# Side-chain substitutions in a minibinder against a Rieske domain

How can a helix grip a surface where greasy and charged groups lie side by side? The target, a Rieske domain-containing protein from Sulfolobaceae, poses this problem. Its strands carry Ile54 and Ile66 among Asp52, Lys57 and Arg59. One loop offers Phe76, Pro78, Tyr79 and Pro80, another the acidic Glu12 and Asp14. A binder must cover nonpolar atoms without stranding charges.

Target sequence: MRTCLNLTEIPEGDPVKVHAGDQLVVLVRIGRKVWAISPYCPHKGADIWKGDVINEKIRCYLHGYIYDLNTGRPVFVPYPEKYGKWRETGNLVEFPVSEEGEQVCVTISGPSQ

Starting binder, 94 residues: GVEELEQYKDPQARKLIRIYQQLQQIARGIRQGGDPEVLKQQLSWALELNDATMRRVADRIEDEGVSSAERRAAYARVKAENRIIIFALLALLN

The predicted pose of the binder on its target:
């Protein structure tokens, strides 16, 4: 599945939720750079588009986990190790993004590469 | 105050209101004996987010019926108020 938007339709620095067919994707734009991620926080599935973005990192609104948009990896976990398995998180699920003129296109065809 | 932004529906107004709400949650965390290092990181993030908000206000307000100058002044006041709160809370943690 491939979905394209004009670059200007993606707000600078604010996550937006868009449809790619019957699936949801979250887009983040900083300048001409765009990331496409799964709409759900890897920690407990909170709506990641309700979070905020600083310095190419996104913070989930619910529990404050921060993830690097370039790698998908968590970079800050605001709970100490005594929280055990509840504290554990995976990575952001990221989708391929290509720039095509004034548009960016997101491809959802299976696991991110 | 933050209540003067409630009439505006644009993302920057909502972000400033959300930052204020986050600061209230952090203040509660301080009173409840939360981890100072986590609270300081949350304040650092809030400061960067608050300071970044004003850069794009003009880009998003043009299409609304409220004066750009009036809205910009309200956003600046709330941004300044949030900043005062952030540094006061940082002082409590240090």
């Amino acid at each position: 599945m491939r979905t394209c938007l004009n670059l200007t339709e993606i707000p600078e620095g604010d996550p937006v939720k868009v449809h790619a067919g019957d699936q949801l994707v979250v887009l983040v734009r900083i300048g001409r750079k765009v990331w496409a991620i799964s709409p759900y926080c890897p920690h407990k599935g909170a709506d990641i588009w309700k979070g905020d973005v600083i310095n190419e990192k996104i913070r989930c609104y619910l529990h404050g986990y921060i993830y690097d948009l370039n790698t998908g990896r968590p970079v800050f976990v605001p709970y100490p190790e005594k929280y055990g398995k509840w504290r554990e998180t995976g990575n952001l699920v990221e989708f391929p993004v290509s720039e095509e003129g004034e548009q960016v296109c997101v491809t959802i065809s299976g696991p991110s590469q | 105050g933050v209540e003067e932004l409630e009439q505006y529906k644009d993302p920057q107004a909502r972000k400033l209101i959300r930052i204020y709400q986050q600061l209230q949650q952090i203040a509660r965390g301080i009173r409840q004996g939360g981890d100072p290092e986590v609270l300081k990181q949350q304040l650092s993030w809030a400061l960067e987010l608050n300071d970044a908000t004003m850069r794009r206000v003009a880009d998003r307000i043009e299409d609304e019926g409220v004066s750009s100058a009036e809205r910009r002044a309200a956003y600046a006041r709330v941004k300044a108020e949030n900043r005062i709160i952030i540094f006061a809370l940082l002082a409590l943690l240090n």

The binder meets the site with helices 2 and 3, and each mutant is compared with the working design, the best so far. All structures and effects here come from computer prediction, not from measurement.

## R18E

Binder Arg18, on helix 2, only grazes target Lys50. Reversing its charge leaves predicted binding about the same. Glu18 finds no steady partner, and binder Lys15 loses its salt bridge to target Asp14, apparently at little cost.

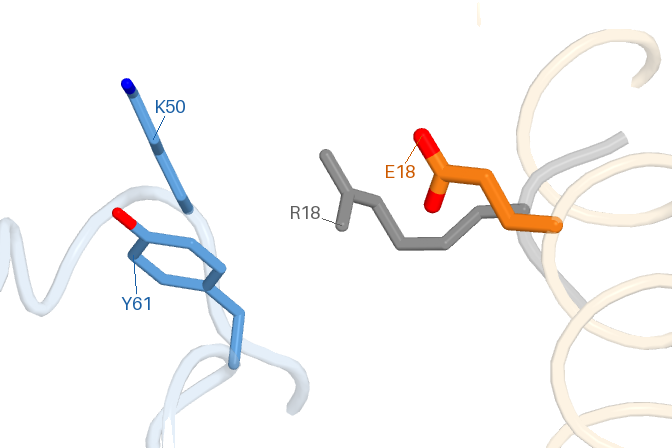
R18E near target Lys50 and Tyr61, with the old side chain gray, the new orange and target residues blue, as in every close-up. Throughout, dashed lines are the polar contacts of just the one model drawn; the text follows the consensus of the predictions, so the two can differ.

## R60K

Binder Arg60, on helix 3, brushes target Pro11. With lysine, the mutant is about as likely to bind, by the model. Lys60 makes no lasting contact, suggesting a peripheral position.

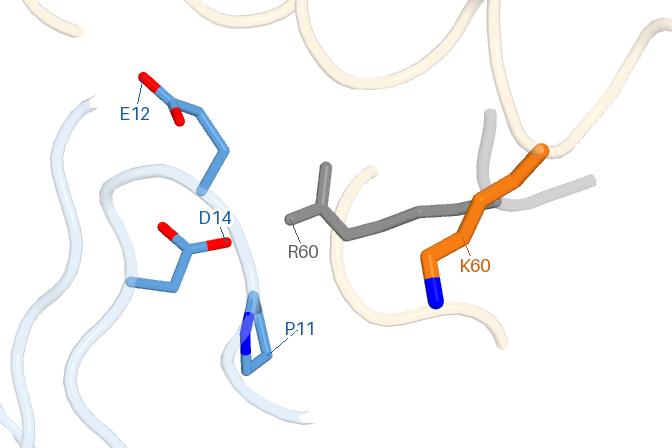
R60K near target Pro11, Glu12 and Asp14.

## E48A and K79I

Binder Glu48, on helix 3, rests on target Ile54 and hydrogen-bonds to Asn55; binder Lys79, on helix 4, has no steady target contact. The pair is predicted to strengthen binding and enters the working design. Ala48 still touches Ile54, Ile79 stays off the interface, and binder Arg18 gains a salt bridge to target Asp52. Removing a charge beside Ile54 may help, but neither substitution is isolated.

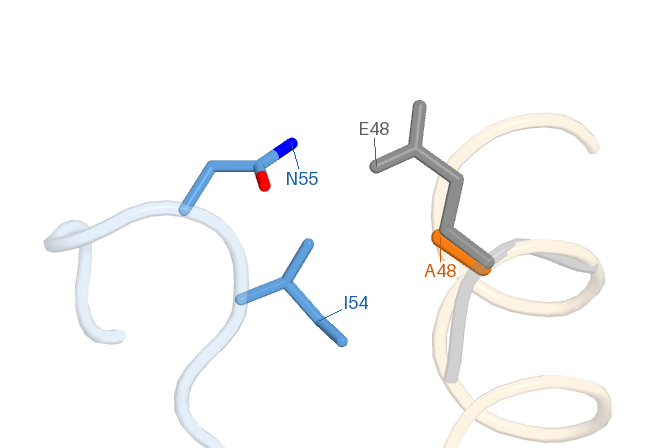
E48A beside target Ile54 and Asn55.

## V38M and A48L

On helix 3, binder Val38 lies against target Phe76 and Pro78, and binder Ala48 against target Ile54. With both enlarged, predicted binding is far weaker. No reliable complex emerges, so crowding at either position is only a guess.

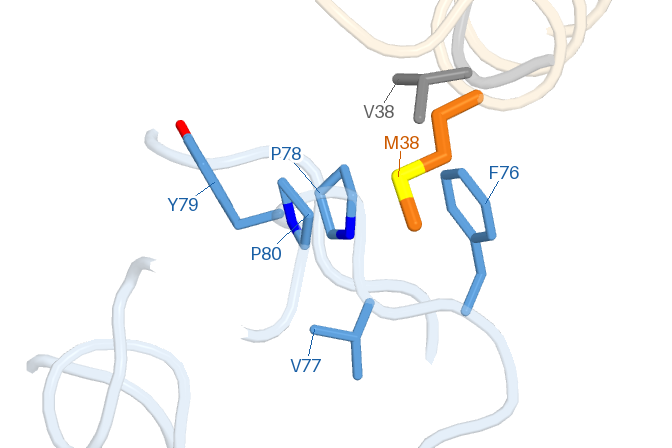
V38M with the target loop from Phe76 to Pro80.

## Q41A and L49Q

Binder Gln41 touches target Phe76, while binder Leu49, also on helix 3, covers target Asp52 and Ile54. This mutant is much less likely to bind, by the model. Its placement is uncertain; shortening one side chain and making the other polar could each sacrifice packing.

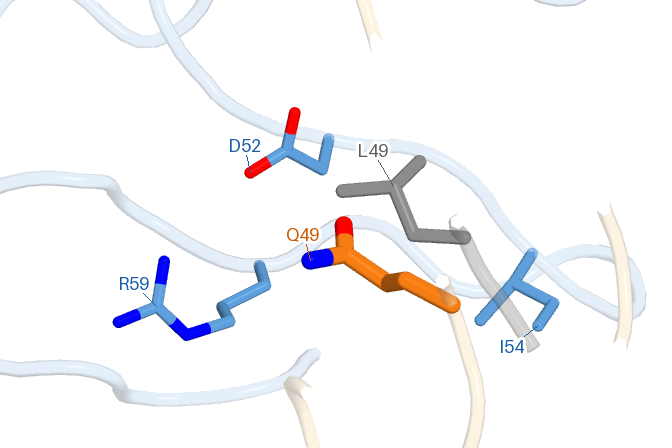
L49Q near target Asp52, Ile54 and Arg59.

## W45K and L49V

Binder Trp45, on helix 3, hydrogen-bonds to target Asp52 and packs against Asp52, Val53, Ile54, Lys57, Arg59 and Ile66. Binder Leu49 adjoins it over Asp52 and Ile54. The mutant underperforms severely in silico, with no dependable binding geometry. Lysine replaces a broad ring with a positive charge near target Lys57 and Arg59, and valine shortens the neighbor's reach; either could hurt.

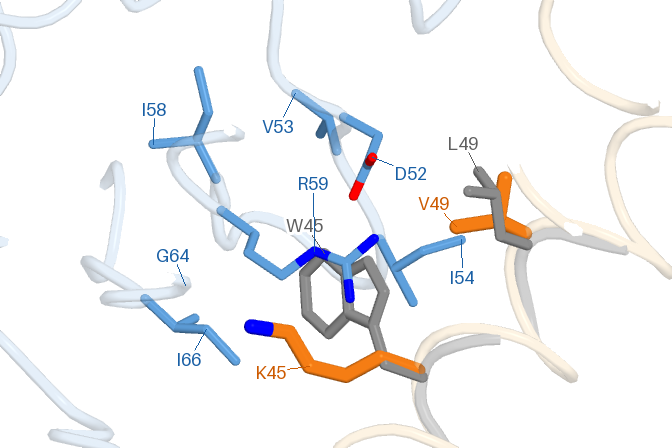
W45K and L49V, overlaid on the earlier design's pose, with target Asp52, Ile54, Arg59 and Ile66.

## Q22E

Binder Gln22, on helix 2, hydrogen-bonds to target Arg59. The glutamate mutant is expected to be a stronger binder and becomes the working design. Glu22 forms a salt bridge with Arg59, although binder Arg18 loses its bridge to target Asp52. Since glutamate and glutamine are nearly the same shape, the added charge probably explains the gain.

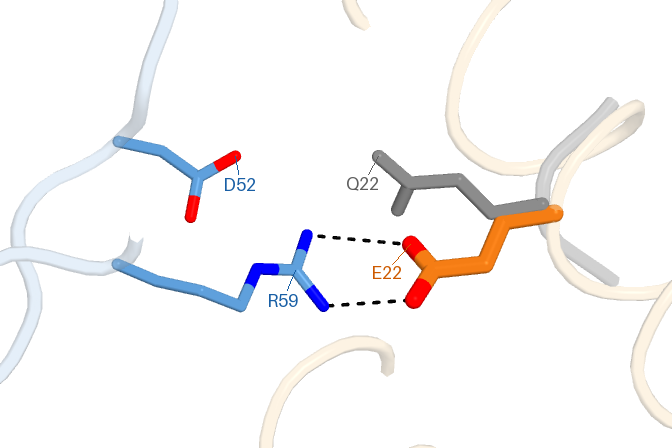
Q22E beside target Asp52 and Arg59.

## V38F

Binder Val38 sits against target Phe76 and Pro78. Phenylalanine here is predicted to weaken binding. The ring keeps those contacts and adds Tyr79 and Pro80, so lost contact is not the explanation. Perhaps its rigid bulk fits the loop awkwardly.

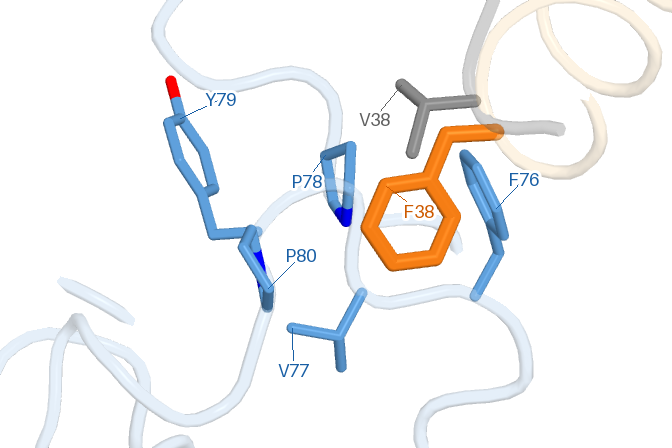
V38F with the target loop from Phe76 to Pro80.

## V38I and A52Q

Binder Val38 meets target Phe76 and Pro78, whereas binder Ala52, on helix 3, has no steady partner. The mutant outperforms the working design in silico and replaces it. Ile38 packs against target Pro78, Tyr79 and Pro80, while binder Gln42 picks up Phe76. Binder Gln52 hydrogen-bonds to the backbone of target Val53 and leans on Ile54. Both ends of the interface plausibly benefit, but the credit cannot be divided.

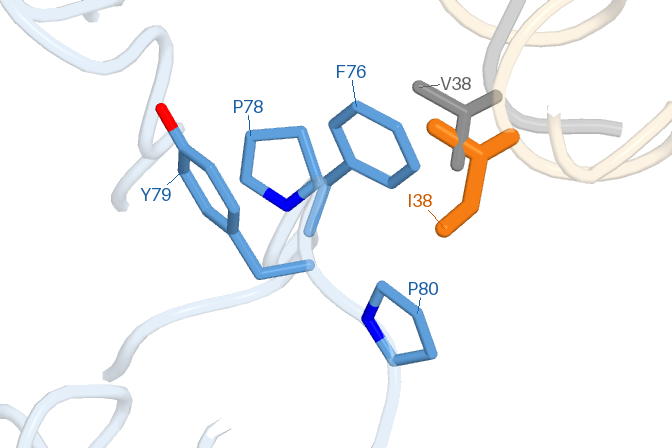
V38I with target Phe76, Pro78, Tyr79 and Pro80.

## A48I and L49N

Binder Ala48 and Leu49 both touch target Ile54, and Leu49 also covers Asp52. Predicted binding is much weaker for this mutant. Both new residues retain those contacts, and Asn49 adds a hydrogen bond to Asp52. Binder Arg56 gains target Gly13, but binder Gln52 leaves Ile54. The new bond may not repay the loss of leucine's nonpolar surface, and Ile48 could also interfere.

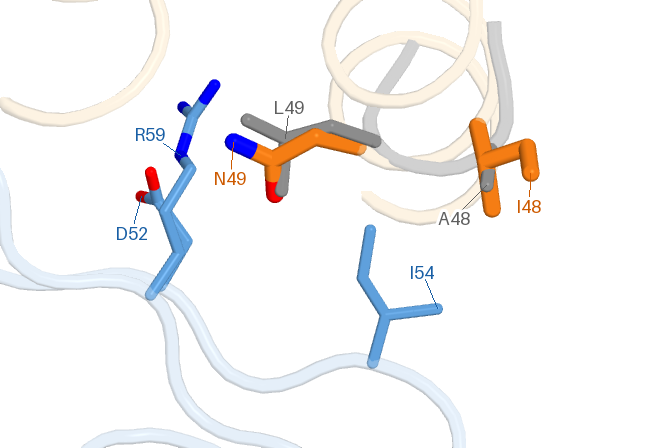
L49N and A48I near target Asp52, Ile54 and Arg59.

## W45Q and E62D

Binder Trp45 spans the target strands and hydrogen-bonds to Asp52; binder Glu62, on helix 3, has no stable contact. The pair is predicted to weaken binding greatly. Gln45 touches target Ile54, Ile66 and Phe76 and hydrogen-bonds to Arg59, but loses Asp52, Val53 and Lys57. Binder Ala48 and Gln52 leave Ile54, and Ile38 leaves Pro80. With Asp62 off the interface, the missing ring is the likelier cause.

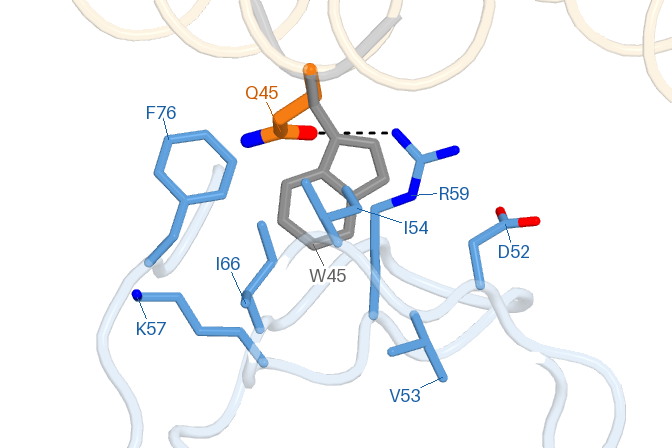
W45Q among target Asp52, Ile54, Arg59, Ile66 and Phe76.

## I38E and W45Q

Binder Ile38 covers target Pro78 through Pro80, and binder Trp45 covers the strands. This mutant is far less likely to bind, by the model, and has no convincing docked arrangement. Making both nonpolar contacts polar probably leaves too little to hold the helix in place.

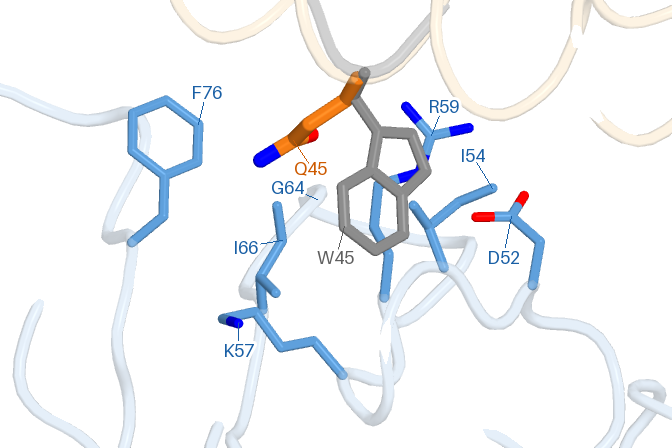
W45Q, overlaid on the earlier design's pose, with target Asp52, Ile54, Arg59 and Ile66.

## K15R and R56K

Binder Lys15 (helix 2) and Arg56 (helix 3) each form a salt bridge with target Asp14, and Arg56 also hydrogen-bonds to the backbone of Glu12. Swapping them leaves predicted binding essentially unchanged. Both bridges survive without the backbone bond, suggesting that either basic residue serves.

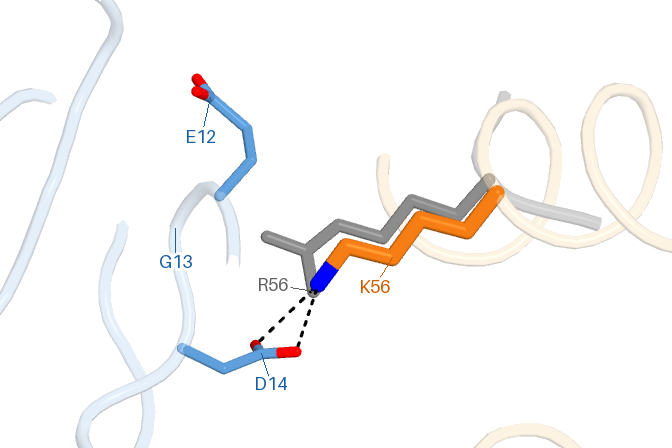
R56K beside target Glu12, Gly13 and Asp14.

## I38M and W45Y

Binder Ile38 rests on target Pro78, Tyr79 and Pro80, while binder Trp45 lies across the strands, bonded to Asp52. The mutant is expected to be a much weaker binder. Met38 keeps the loop contacts and adds Phe76. Tyr45 touches Ile54, Arg59 and Ile66 and hydrogen-bonds to the Asp52 backbone, but misses Val53 and Lys57. The smaller ring may cover too little, though flexible methionine could share the blame.

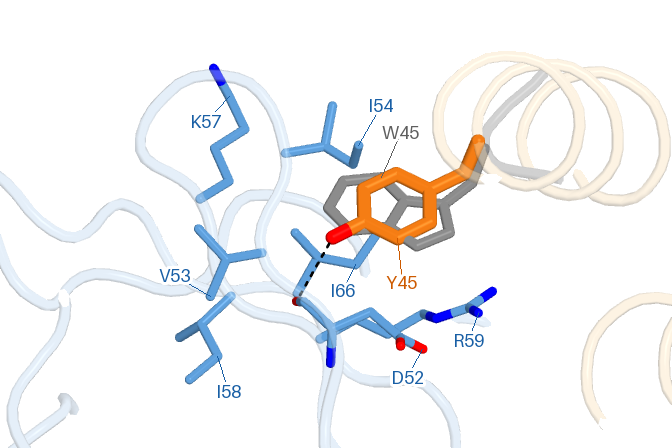
W45Y among target Asp52, Val53, Ile54, Lys57, Arg59 and Ile66.

## L49N

Binder Leu49 packs against target Asp52 and Ile54. Asparagine alone makes predicted binding far weaker. Asn49 keeps only Ile54, and binder Ile38 slips off target Pro80. This substitution could therefore account for the earlier A48I and L49N result, probably because an amide covers a greasy patch poorly.

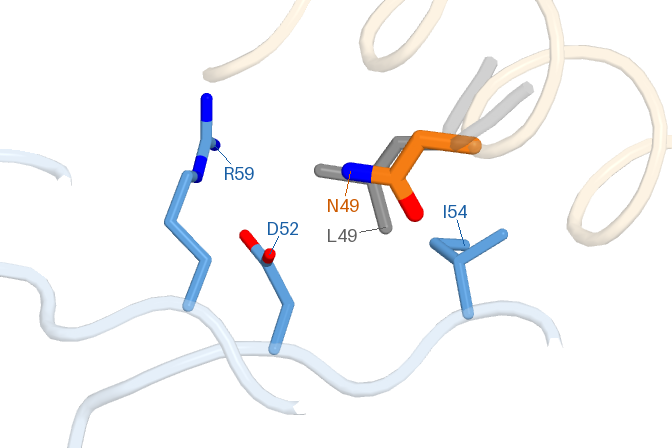
L49N near target Asp52, Ile54 and Arg59.

## A48G

Binder Ala48 sets its methyl group on target Ile54. The glycine mutant performs comparably in silico. Gly48 hardly reaches Ile54, and binder Gln52 loses its packing there too, so these contacts appear dispensable.

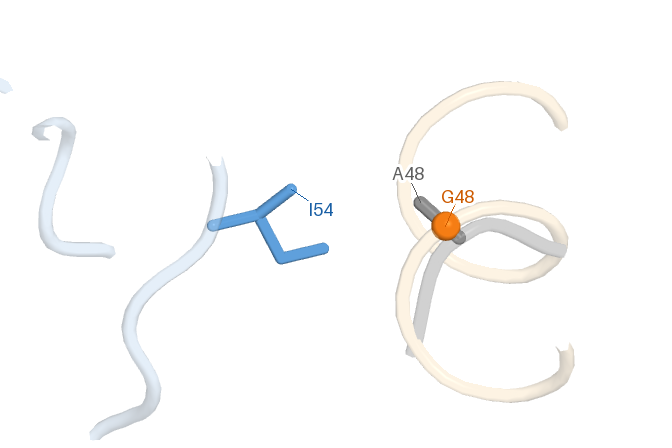
A48G beside target Ile54.

## E22Q and L49F

Binder Glu22 pairs with target Arg59, and binder Leu49 lies over target Asp52 and Ile54. Together the substitutions are predicted to weaken binding sharply. Gln22 reverts to a hydrogen bond, and Phe49 spreads onto Val53 and Arg59. Binder Trp45 loses Asp52 and Arg59 while gaining Phe76; binder Arg18 and Gln42 pick up target Tyr61 and Pro78, respectively. Phenylalanine may displace the tryptophan, compounding the lost salt bridge.

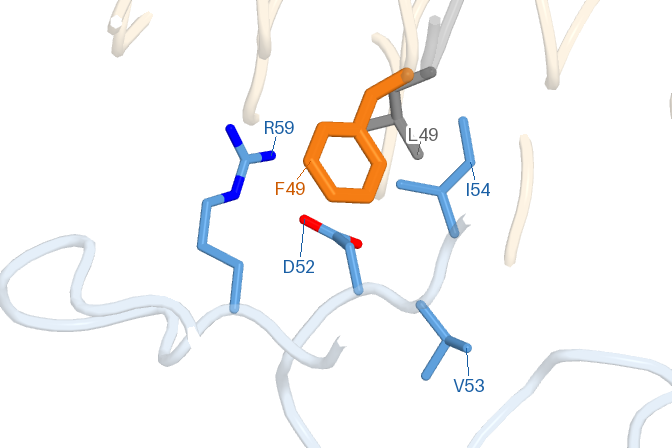
L49F with target Asp52, Val53, Ile54 and Arg59.

## L49I

Binder Leu49 contacts target Asp52 and Ile54. With its isomer isoleucine, the mutant is less likely to bind, by the model. The partners are unchanged and so offer no explanation; branching nearer the backbone may suit the helix or the surface less well.

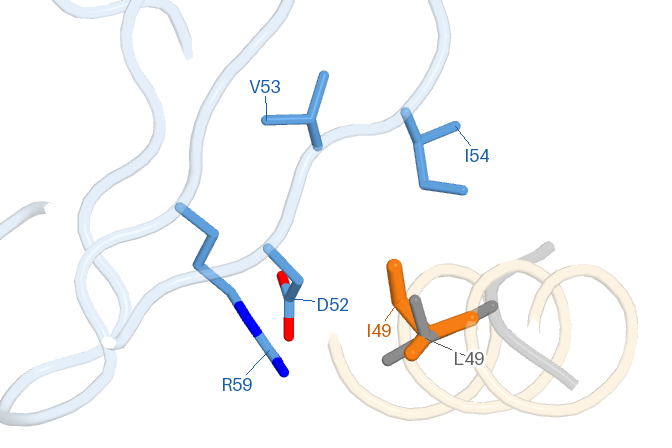
L49I with target Asp52, Val53, Ile54 and Arg59.

## Q41N and A48P

Binder Gln41 leans on target Phe76, and binder Ala48 on target Ile54. This mutant falls far short of the working design in silico, with no trustworthy placement. Proline probably disrupts helix 3, though the shorter Asn41 may contribute.

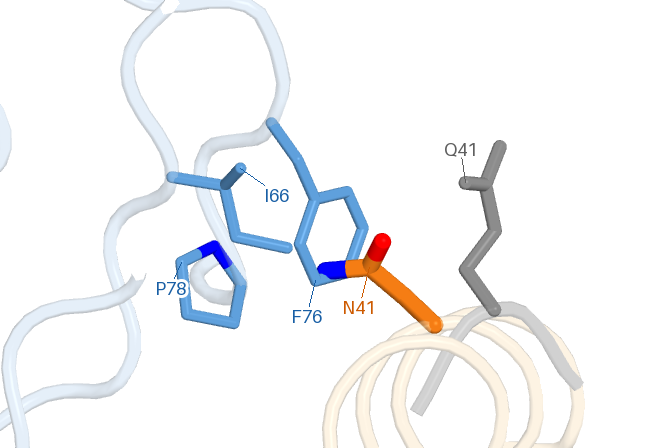
Q41N, overlaid on the earlier design's pose, with target Ile66, Phe76 and Pro78.

## The design with Q22E, V38I, E48A, A52Q and K79I

The best design is the one reached with V38I and A52Q. Its interface is modelled confidently, and its predicted binding is far stronger than the starting binder's.

Final sequence: GVEELEQYKDPQARKLIRIYQELQQIARGIRQGGDPEILKQQLSWALALNDQTMRRVADRIEDEGVSSAERRAAYARVIAENRIIIFALLALLN

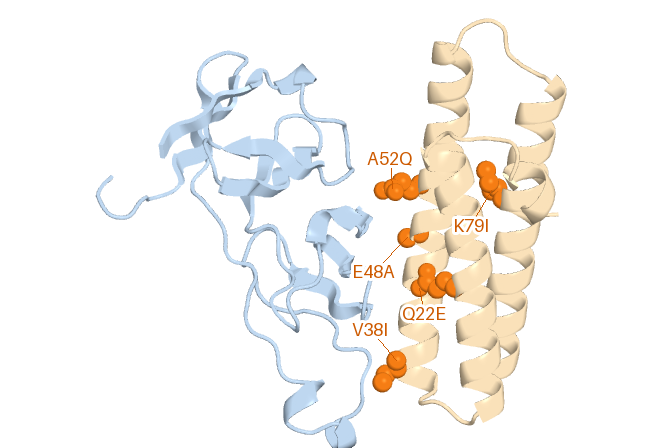
The final complex, target pale blue and binder pale orange, with side chains that differ from the start as orange spheres.

## What this target wants

The predictions favor a nonpolar core on binder helix 3: Trp45 across the target strands, hydrogen-bonded to Asp52, and Leu49 over Asp52 and Ile54. Every mutant altering either fares worse, although Trp45 is never changed alone. Position 38 seems to suit a compact branched side chain against the target's Pro78 loop, and position 48 a small one, alanine or glycine.

Around this core, the predictions favor binder Glu22 opposite target Arg59 and accept lysine or arginine at binder positions 15 and 56, facing target Asp14. The best design also sets binder Gln41 and Gln42 against target Phe76, and binder Gln52 against the backbone of target Val53, though none is tested alone.

They argue against polar or differently shaped residues at 49, smaller ones at 45, phenylalanine at 38 and, probably, proline within helix 3. Extra contacts alone do not ensure stronger predicted binding.